Designing a minibinder against a Brevundimonas RelE/ParE family toxin

The target is a type II toxin-antitoxin system RelE/ParE family toxin from Brevundimonas.

Target sequence: MRIRLSPDAIQDRRRVIAFLQNVNPNAARRASQTIIGAIAQLAQTPLMGIDLDGLRHLYIRFGDSGYVVQYRVDADTVFVARIFHAREER

Starting minibinder: MSKELEKKVKKKVRKAKKKAKKKGLEGQLIIVMRIANEFNVPASIVAKFYGLSKEEQREAIEEMWKRSQ

Predicted complex (target, then binder):
Amino acid sequence: MRIRLSPDAIQDRRRVIAFLQNVNPNAARRASQTIIGAIAQLAQTPLMGIDLDGLRHLYIRFGDSGYVVQYRVDADTVFVARIFHAREER
Amino acid sequence: MSKELEKKVKKKVRKAKKKAKKKGLEGQLIIVMRIANEFNVPASIVAKFYGLSKEEQREAIEEMWKRSQ
Repeated sequence: MRIRLSPDAIQDRRRVIAFLQNVNPNAARRASQTIIGAIAQLAQTPLMGIDLDGLRHLYIRFGDSGYVVQYRVDADTVFVARIFHAREER
Repeated sequence: MSKELEKKVKKKVRKAKKKAKKKGLEGQLIIVMRIANEFNVPASIVAKFYGLSKEEQREAIEEMWKRSQ
């Protein structure tokens, strides 16, 4: 399947990585690789994300927290809408 | 889904639940998504086998979003 990122998702990815880059550049590099890899995997297994009212959520664990990729599946395309940082639940 | 695949997925879920004792909803979602990826089946089916309700799935996702604000 084809993968497309919305303008918002592109900006989201840049923002979440920039935050880590200022504090821990090695963690920022690993997070970027992890996010890119997880999004790419959706081309093979698009239904692995949790569906809530037609919008799917893929949680990516990274350290003690993670990221959520919001996406939908249309015909031959995975459309990534948003990416946000999520703190670990306590 | 074939009966053979269903058996394999259910077996994986049972093993994962034993190892994941006392994990919170986020940890349970991660397990569900990993198994869905491994067998290339919908997360909704794996969540059903895991015993994770739609409300629990929504609660976990909504809490993650709130914490991102």

All structures and binding outcomes here are computed predictions, not measurements.

Round 1 makes the replacement I61S in the starting design, our first baseline. The binder's I61, in helix 4, packs against L52 and H57 in the target's strands. What happens with a small polar residue here?

Prediction: I61S is expected to be a much weaker binder. Serine hydrogen-bonds to target H57, but both it and binder R58 lose touch with target L52. The bond probably cannot repay the lost hydrophobic packing.

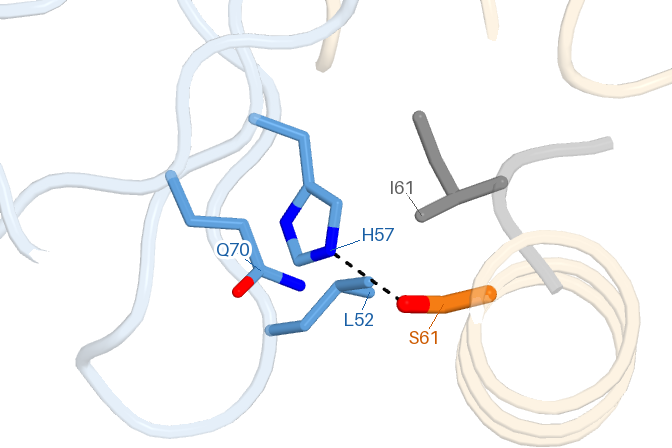
I61S beside target L52, H57 and Q70, with the old side chain gray, the new one orange and target residues blue. Throughout, dashed lines are the polar contacts of just the one model drawn; the text follows the consensus of the predictions, so the two can differ.

Round 2 tries A43T in helix 3. The binder's A43 packs against target M48 and I50 and makes a backbone hydrogen bond with target L47. How does threonine fare?

Prediction: Binding is predicted to be weaker. Threonine hydrogen-bonds to the backbone of target M48 instead and still touches I50, but binder M33 loses its contact with that isoleucine. Branching so near the backbone may disturb the fit.

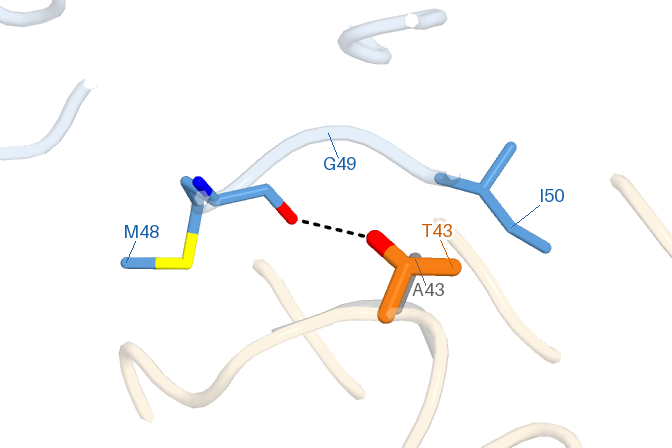
A43T with target M48, G49 and I50, the old binder overlaid on the new pose.

In round 3 the replacement is W65M. The binder's W65, in helix 4, rests on target F84. Can methionine stand in for it?

Prediction: W65M is predicted to be strongly deleterious. Methionine still reaches target F84, so the contacts alone do not explain the loss. A broad, rigid ring may cover this surface better than a flexible chain.

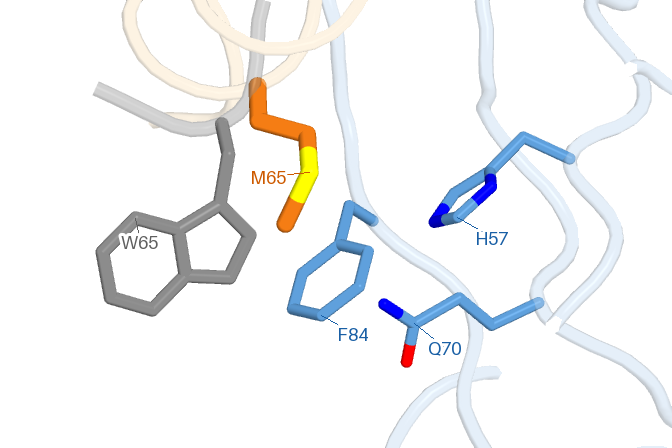
W65M near target H57, Q70 and F84.

Round 4 tests R67Y near the end of helix 4. The binder's R67 hydrogen-bonds to the backbone of target R87 and lies against E89. What does tyrosine do here?

Prediction: This design is predicted to bind worse. Tyrosine packs on target R90, and binder E26 gains a salt bridge to R90, but arginine's contacts are gone. Its backbone bond and positive charge probably suit this glutamate-bearing tail better.

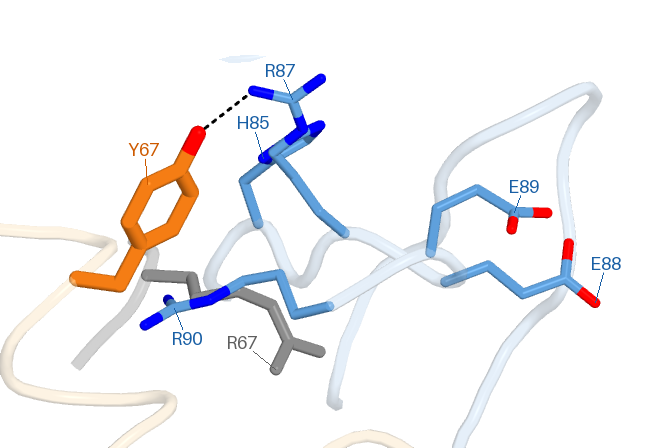
R67Y alongside target H85, R87, E88, E89 and R90.

Round 5 brings Q57F to helix 4, where the binder's Q57 packs against target I50. How does an aromatic ring do beside this hydrophobic residue?

Prediction: Q57F is predicted to weaken binding greatly. The ring touches target I50 and L52, but the pose shifts. Despite new contacts elsewhere, binder L29 and M33 leave target I50, and binder I30 leaves target Y59. The larger side chain seems to unseat helix 2.

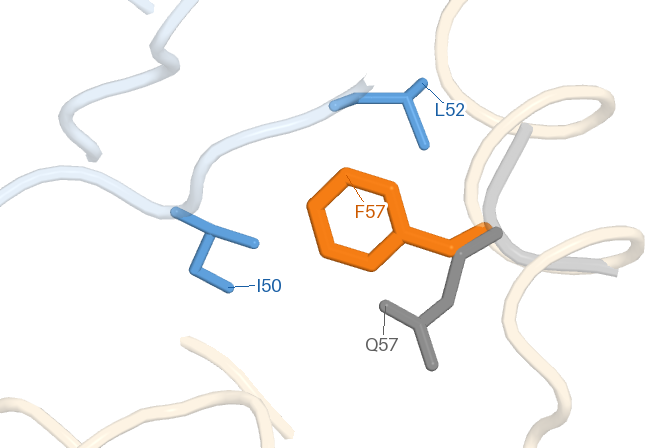
Q57F with target I50 and L52, the old binder overlaid on the new pose.

Round 6 introduces R34E in helix 2. The binder's R34 sits close to target R61, another positive residue. What follows from reversing the charge?

Prediction: R34E is predicted to be beneficial, and it becomes the baseline. Glutamate forms a salt bridge with target R61 and packs on Y59, while binder K23 and R67 gain salt bridges to target E88 and E89, respectively. Turning repulsion into attraction is the likely reason.

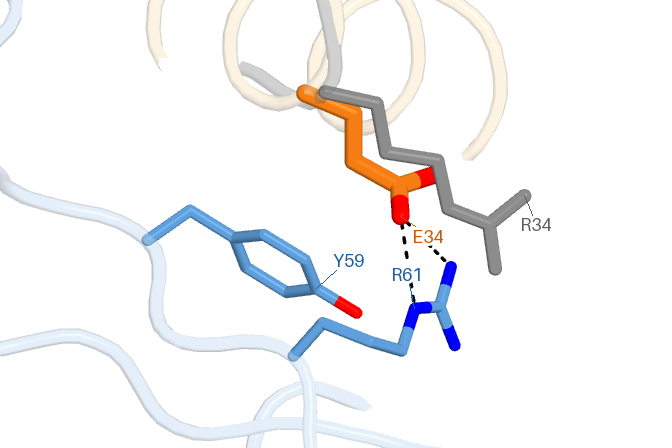
R34E with target Y59 and R61, the old binder overlaid on the new pose.

Round 7 reverses another charge in helix 2 with E26R. In this baseline, the binder's E26 only grazes target R87 and E89. Does its charge matter?

Prediction: The replacement is predicted to be neutral, so E26 stays. Arginine merely brushes target A86, R87 and E88, and binder R67 loses its salt bridge to target E89. Position 26 is probably too peripheral to count for much.

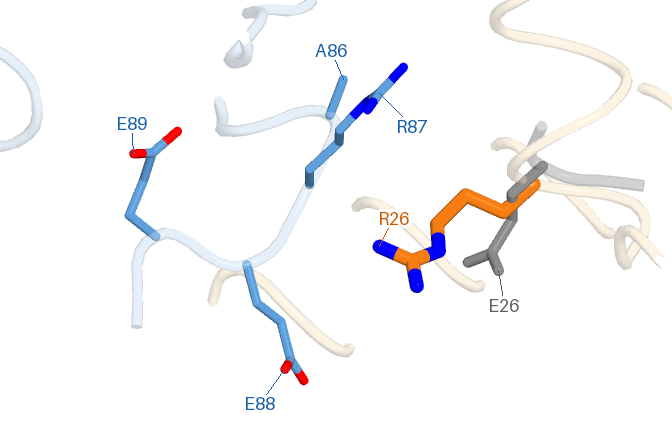
E26R near target A86, R87, E88 and E89.

Round 8 tries A43Y. The binder's A43 now makes its backbone hydrogen bond with target M48 and packs on I50. What does a much larger residue do here?

Prediction: This is expected to be a stronger binder, and Y43 joins E34 in the baseline. Tyrosine keeps the backbone bond, packs against target M48, G49, I50, L58 and Y59, and hydrogen-bonds to the backbone of Y59. Binder R67 loses its salt bridge, but the ring apparently more than compensates by filling space that alanine and threonine cannot reach.

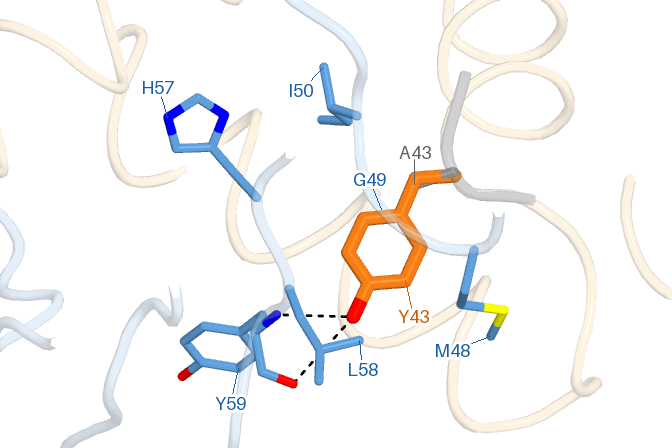
A43Y among target M48, G49, I50, H57, L58 and Y59.

Round 9 makes the replacement I30W in helix 2, where the binder's I30 packs against target Y59. How does tryptophan fare at this spot?

Prediction: Predicted binding is far weaker. The complex has no reliable pose, so new contacts cannot be assigned. The double ring may simply be too large.

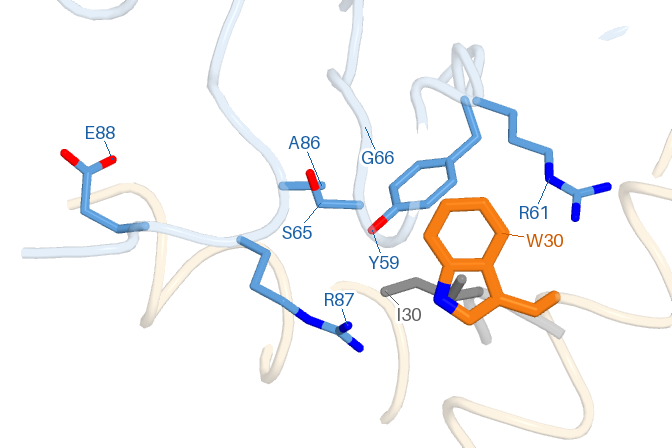
I30W with nearby target residues, including Y59, R61, A86, R87 and E88.

Round 10 tries I30F, again replacing the binder isoleucine that touches target Y59. What about a single ring?

Prediction: Predicted binding is about the same, and I30 stays. Phenylalanine keeps the contact with target Y59 and reaches A86, R87 and E88, while binder R67 regains its salt bridge to target E89. The site seems to hold one ring, but extra contacts need not bring extra benefit.

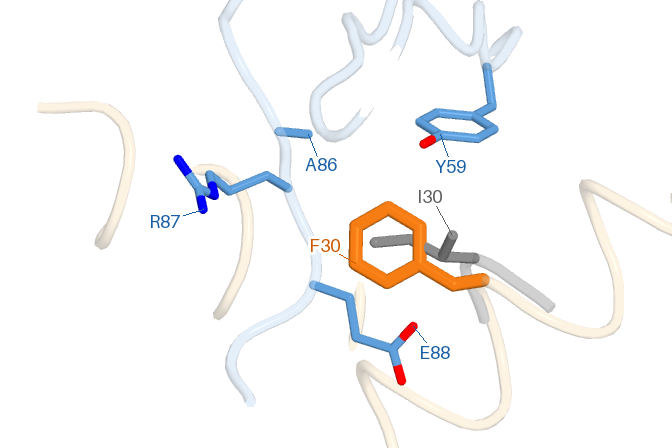
I30F against target Y59, A86, R87 and E88.

In round 11 the replacement is L29E, in helix 2. The binder's L29 makes only glancing contact with target I50. Can it take a charge?

Prediction: L29E is predicted to bind much worse. Glutamate also just grazes target I50, so the contacts offer little explanation. Leucine may support the binder's own packing, which a charged group could upset.

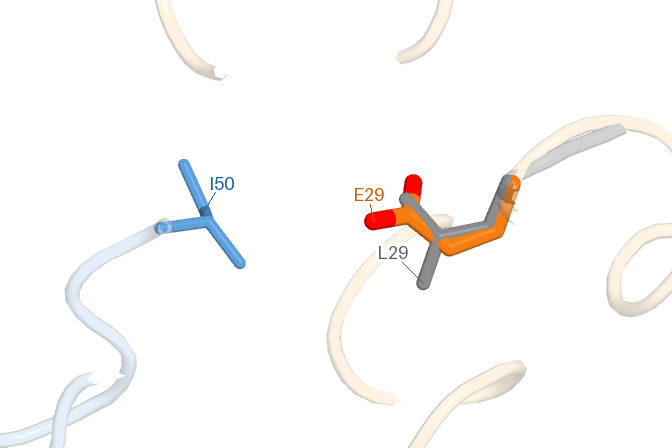
L29E beside target I50.

Round 12 tests E34D. The binder's E34 packs on target Y59 and forms a salt bridge with R61. What does shortening the acid do?

Prediction: The change is predicted to be neutral, and E34 is kept. Aspartate preserves both interactions, suggesting that negative charge matters more here than exact length.

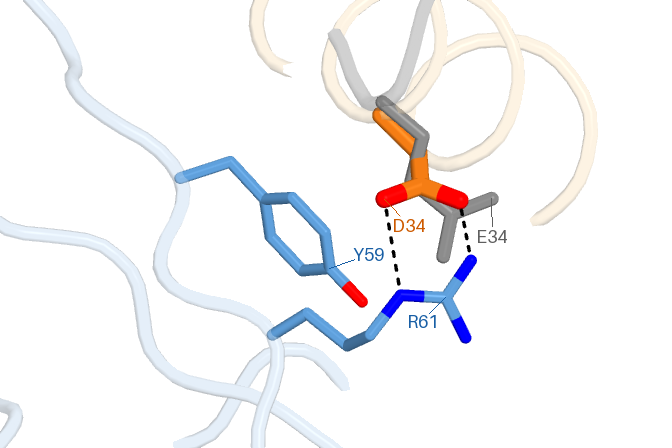
E34D with target Y59 and R61.

Round 13 tries Q57R. The binder's Q57 still lies against target I50. How does a long, positive side chain compare?

Prediction: Q57R is predicted to be strongly deleterious. Arginine touches target I50 too, but binder K54 loses its hydrogen bond to the backbone of target D51. Like phenylalanine, arginine is larger than glutamine and may crowd the neighboring contacts.

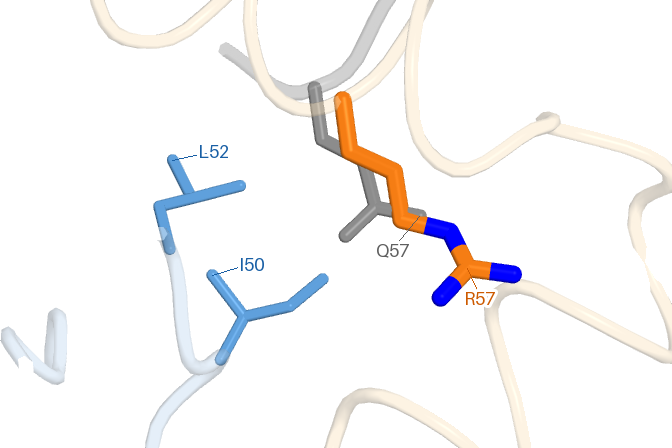
Q57R near target I50 and L52.

Round 14 makes the replacement Y43Q. The binder's Y43 packs on target M48, G49, I50, L58 and Y59, and hydrogen-bonds to the backbones of M48 and Y59. Can glutamine play that role?

Prediction: This is expected to be a far weaker binder. Glutamine touches only target G49 and I50 and makes neither bond, and binder Q57 loses its contact with target I50. Glutamine probably lacks the reach and flat surface that this site needs.

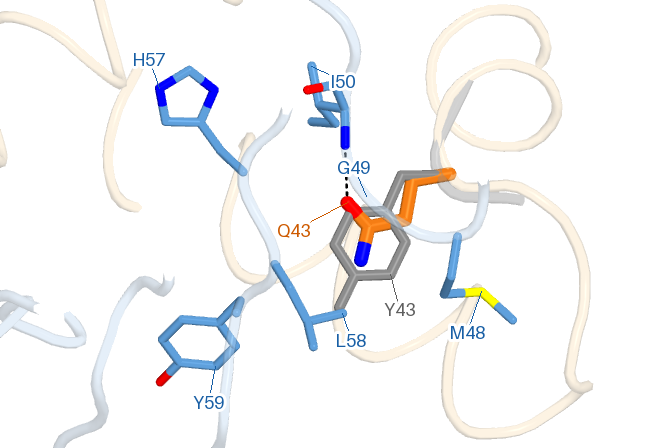
Y43Q among target M48, G49, I50, H57, L58 and Y59.

Round 15 tests L29Y. The binder's L29 remains at the fringe of target I50. What happens with an aromatic residue in its place?

Prediction: L29Y is predicted to weaken binding sharply. Tyrosine hardly touches target I50 either; elsewhere, binder I61 gains target V68 while binder R58 loses target L52. The cause is unclear, though the results with glutamate and tyrosine both fit a role for leucine in positioning the binder's helices.

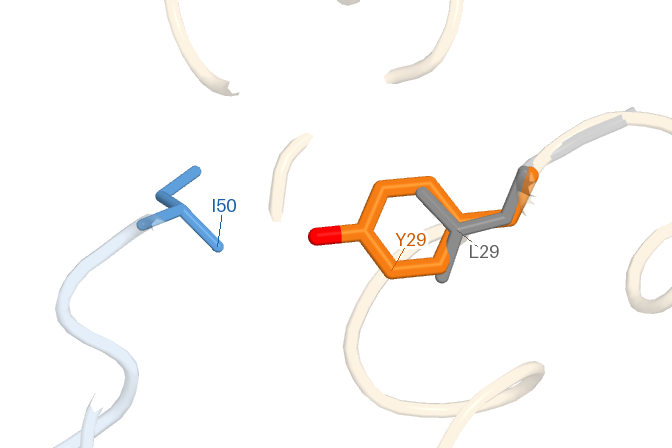
L29Y beside target I50.

Round 16 revisits E26R, now with Y43 present. Here the binder's E26 hydrogen-bonds to the backbone of target E89 while sitting near its negative charge. What does the reversal do in this setting?

Prediction: Predicted binding is essentially unchanged, so E26 remains. Arginine only skims target A86 and R87. Binder K23 loses its salt bridge to target E88, and binder R67 its bond to the backbone of target R87. Relief from repulsion may offset these losses, or this edge may contribute little.

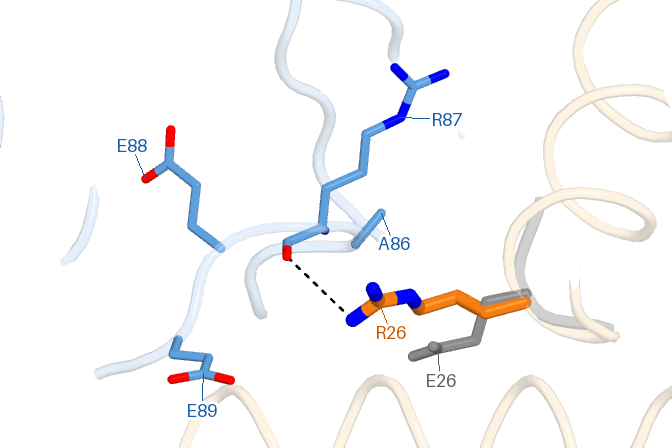
E26R alongside target A86, R87, E88 and E89.

Round 17 tries Y43W. The binder's Y43 spans target M48 to I50, plus L58 and Y59, with hydrogen bonds to the target backbone. How does a different aromatic residue fare?

Prediction: Y43W is predicted to bind far worse, and no dependable pose emerges. Tryptophan is wider and lacks tyrosine's hydroxyl, so the site probably calls for a particular shape rather than bulk alone.

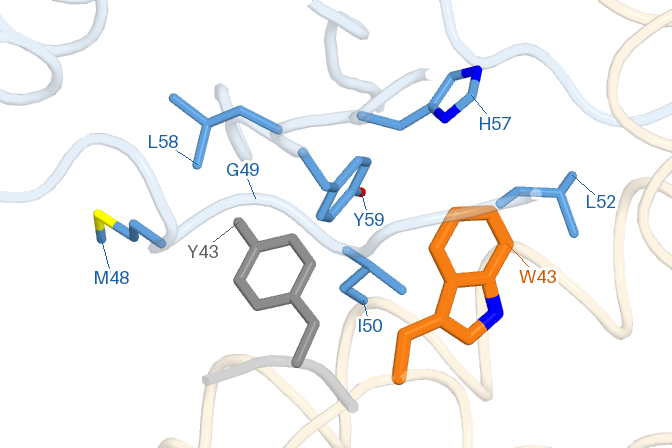
Y43W with target M48, G49, I50, L52, H57, L58 and Y59.

Round 18 introduces S44D in helix 3. The binder's S44 has no consistent contact with the target. What does aspartate do here?

Prediction: S44D is predicted to strengthen binding and becomes the baseline. Aspartate hydrogen-bonds to the backbone of target D51, and binder R67 gains packing on target R87. The carboxylate probably accepts a bond from a backbone NH, adding an anchor next to Y43.

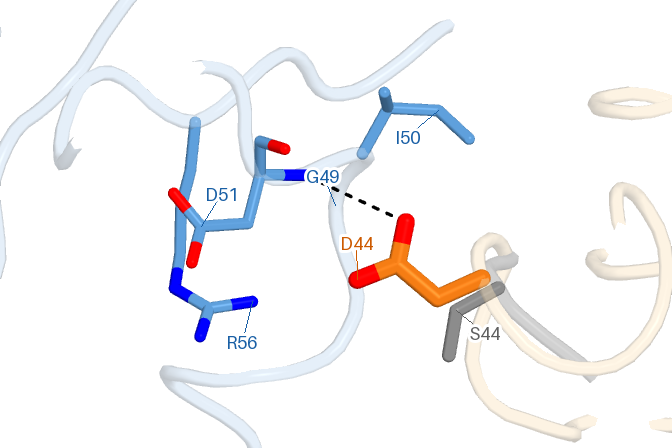
S44D near target G49, I50, D51 and R56.

The best design overall carries R34E, A43Y and S44D. It has a confidently modelled interface and is predicted to bind much better than the starting design.

Final minibinder: MSKELEKKVKKKVRKAKKKAKKKGLEGQLIIVMEIANEFNVPYDIVAKFYGLSKEEQREAIEEMWKRSQ

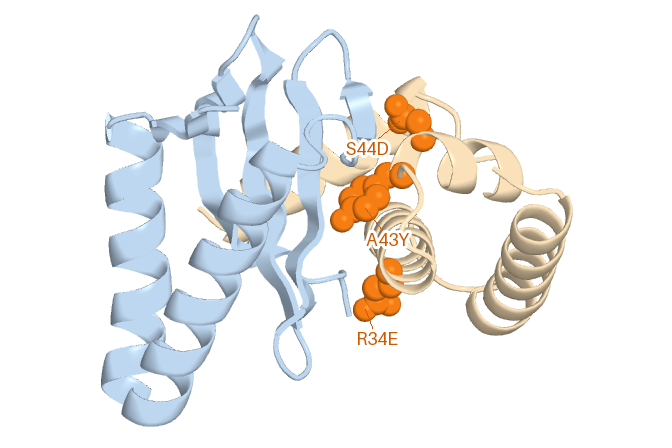
The whole final complex, with the target pale blue, the binder pale orange and side chains that differ from the start as orange spheres.

For this target, the predictions favor hydrophobic packing across its strands, secured by hydrogen bonds to its backbone. Binder position 43 does best with tyrosine, which fits between target M48 to I50 and L58 and Y59. They favor isoleucine at binder position 61 against target L52 and H57, tryptophan at 65 against target F84, and isoleucine or phenylalanine at 30 against target Y59. Among polar residues, they favor either acid at binder position 34 facing target R61, aspartate at 44 for the backbone of target D51, and arginine at 67 for the target's tail. Binder position 26 tolerates either charge.

In the binder, the predictions argue against tryptophan at 30 or 43, threonine or glutamine at 43, a positive charge at 34, smaller residues at 61 or 65, and tyrosine at 67. They also favor keeping Q57 over larger residues, and L29 over charged or aromatic ones, even though these two touch little of the target.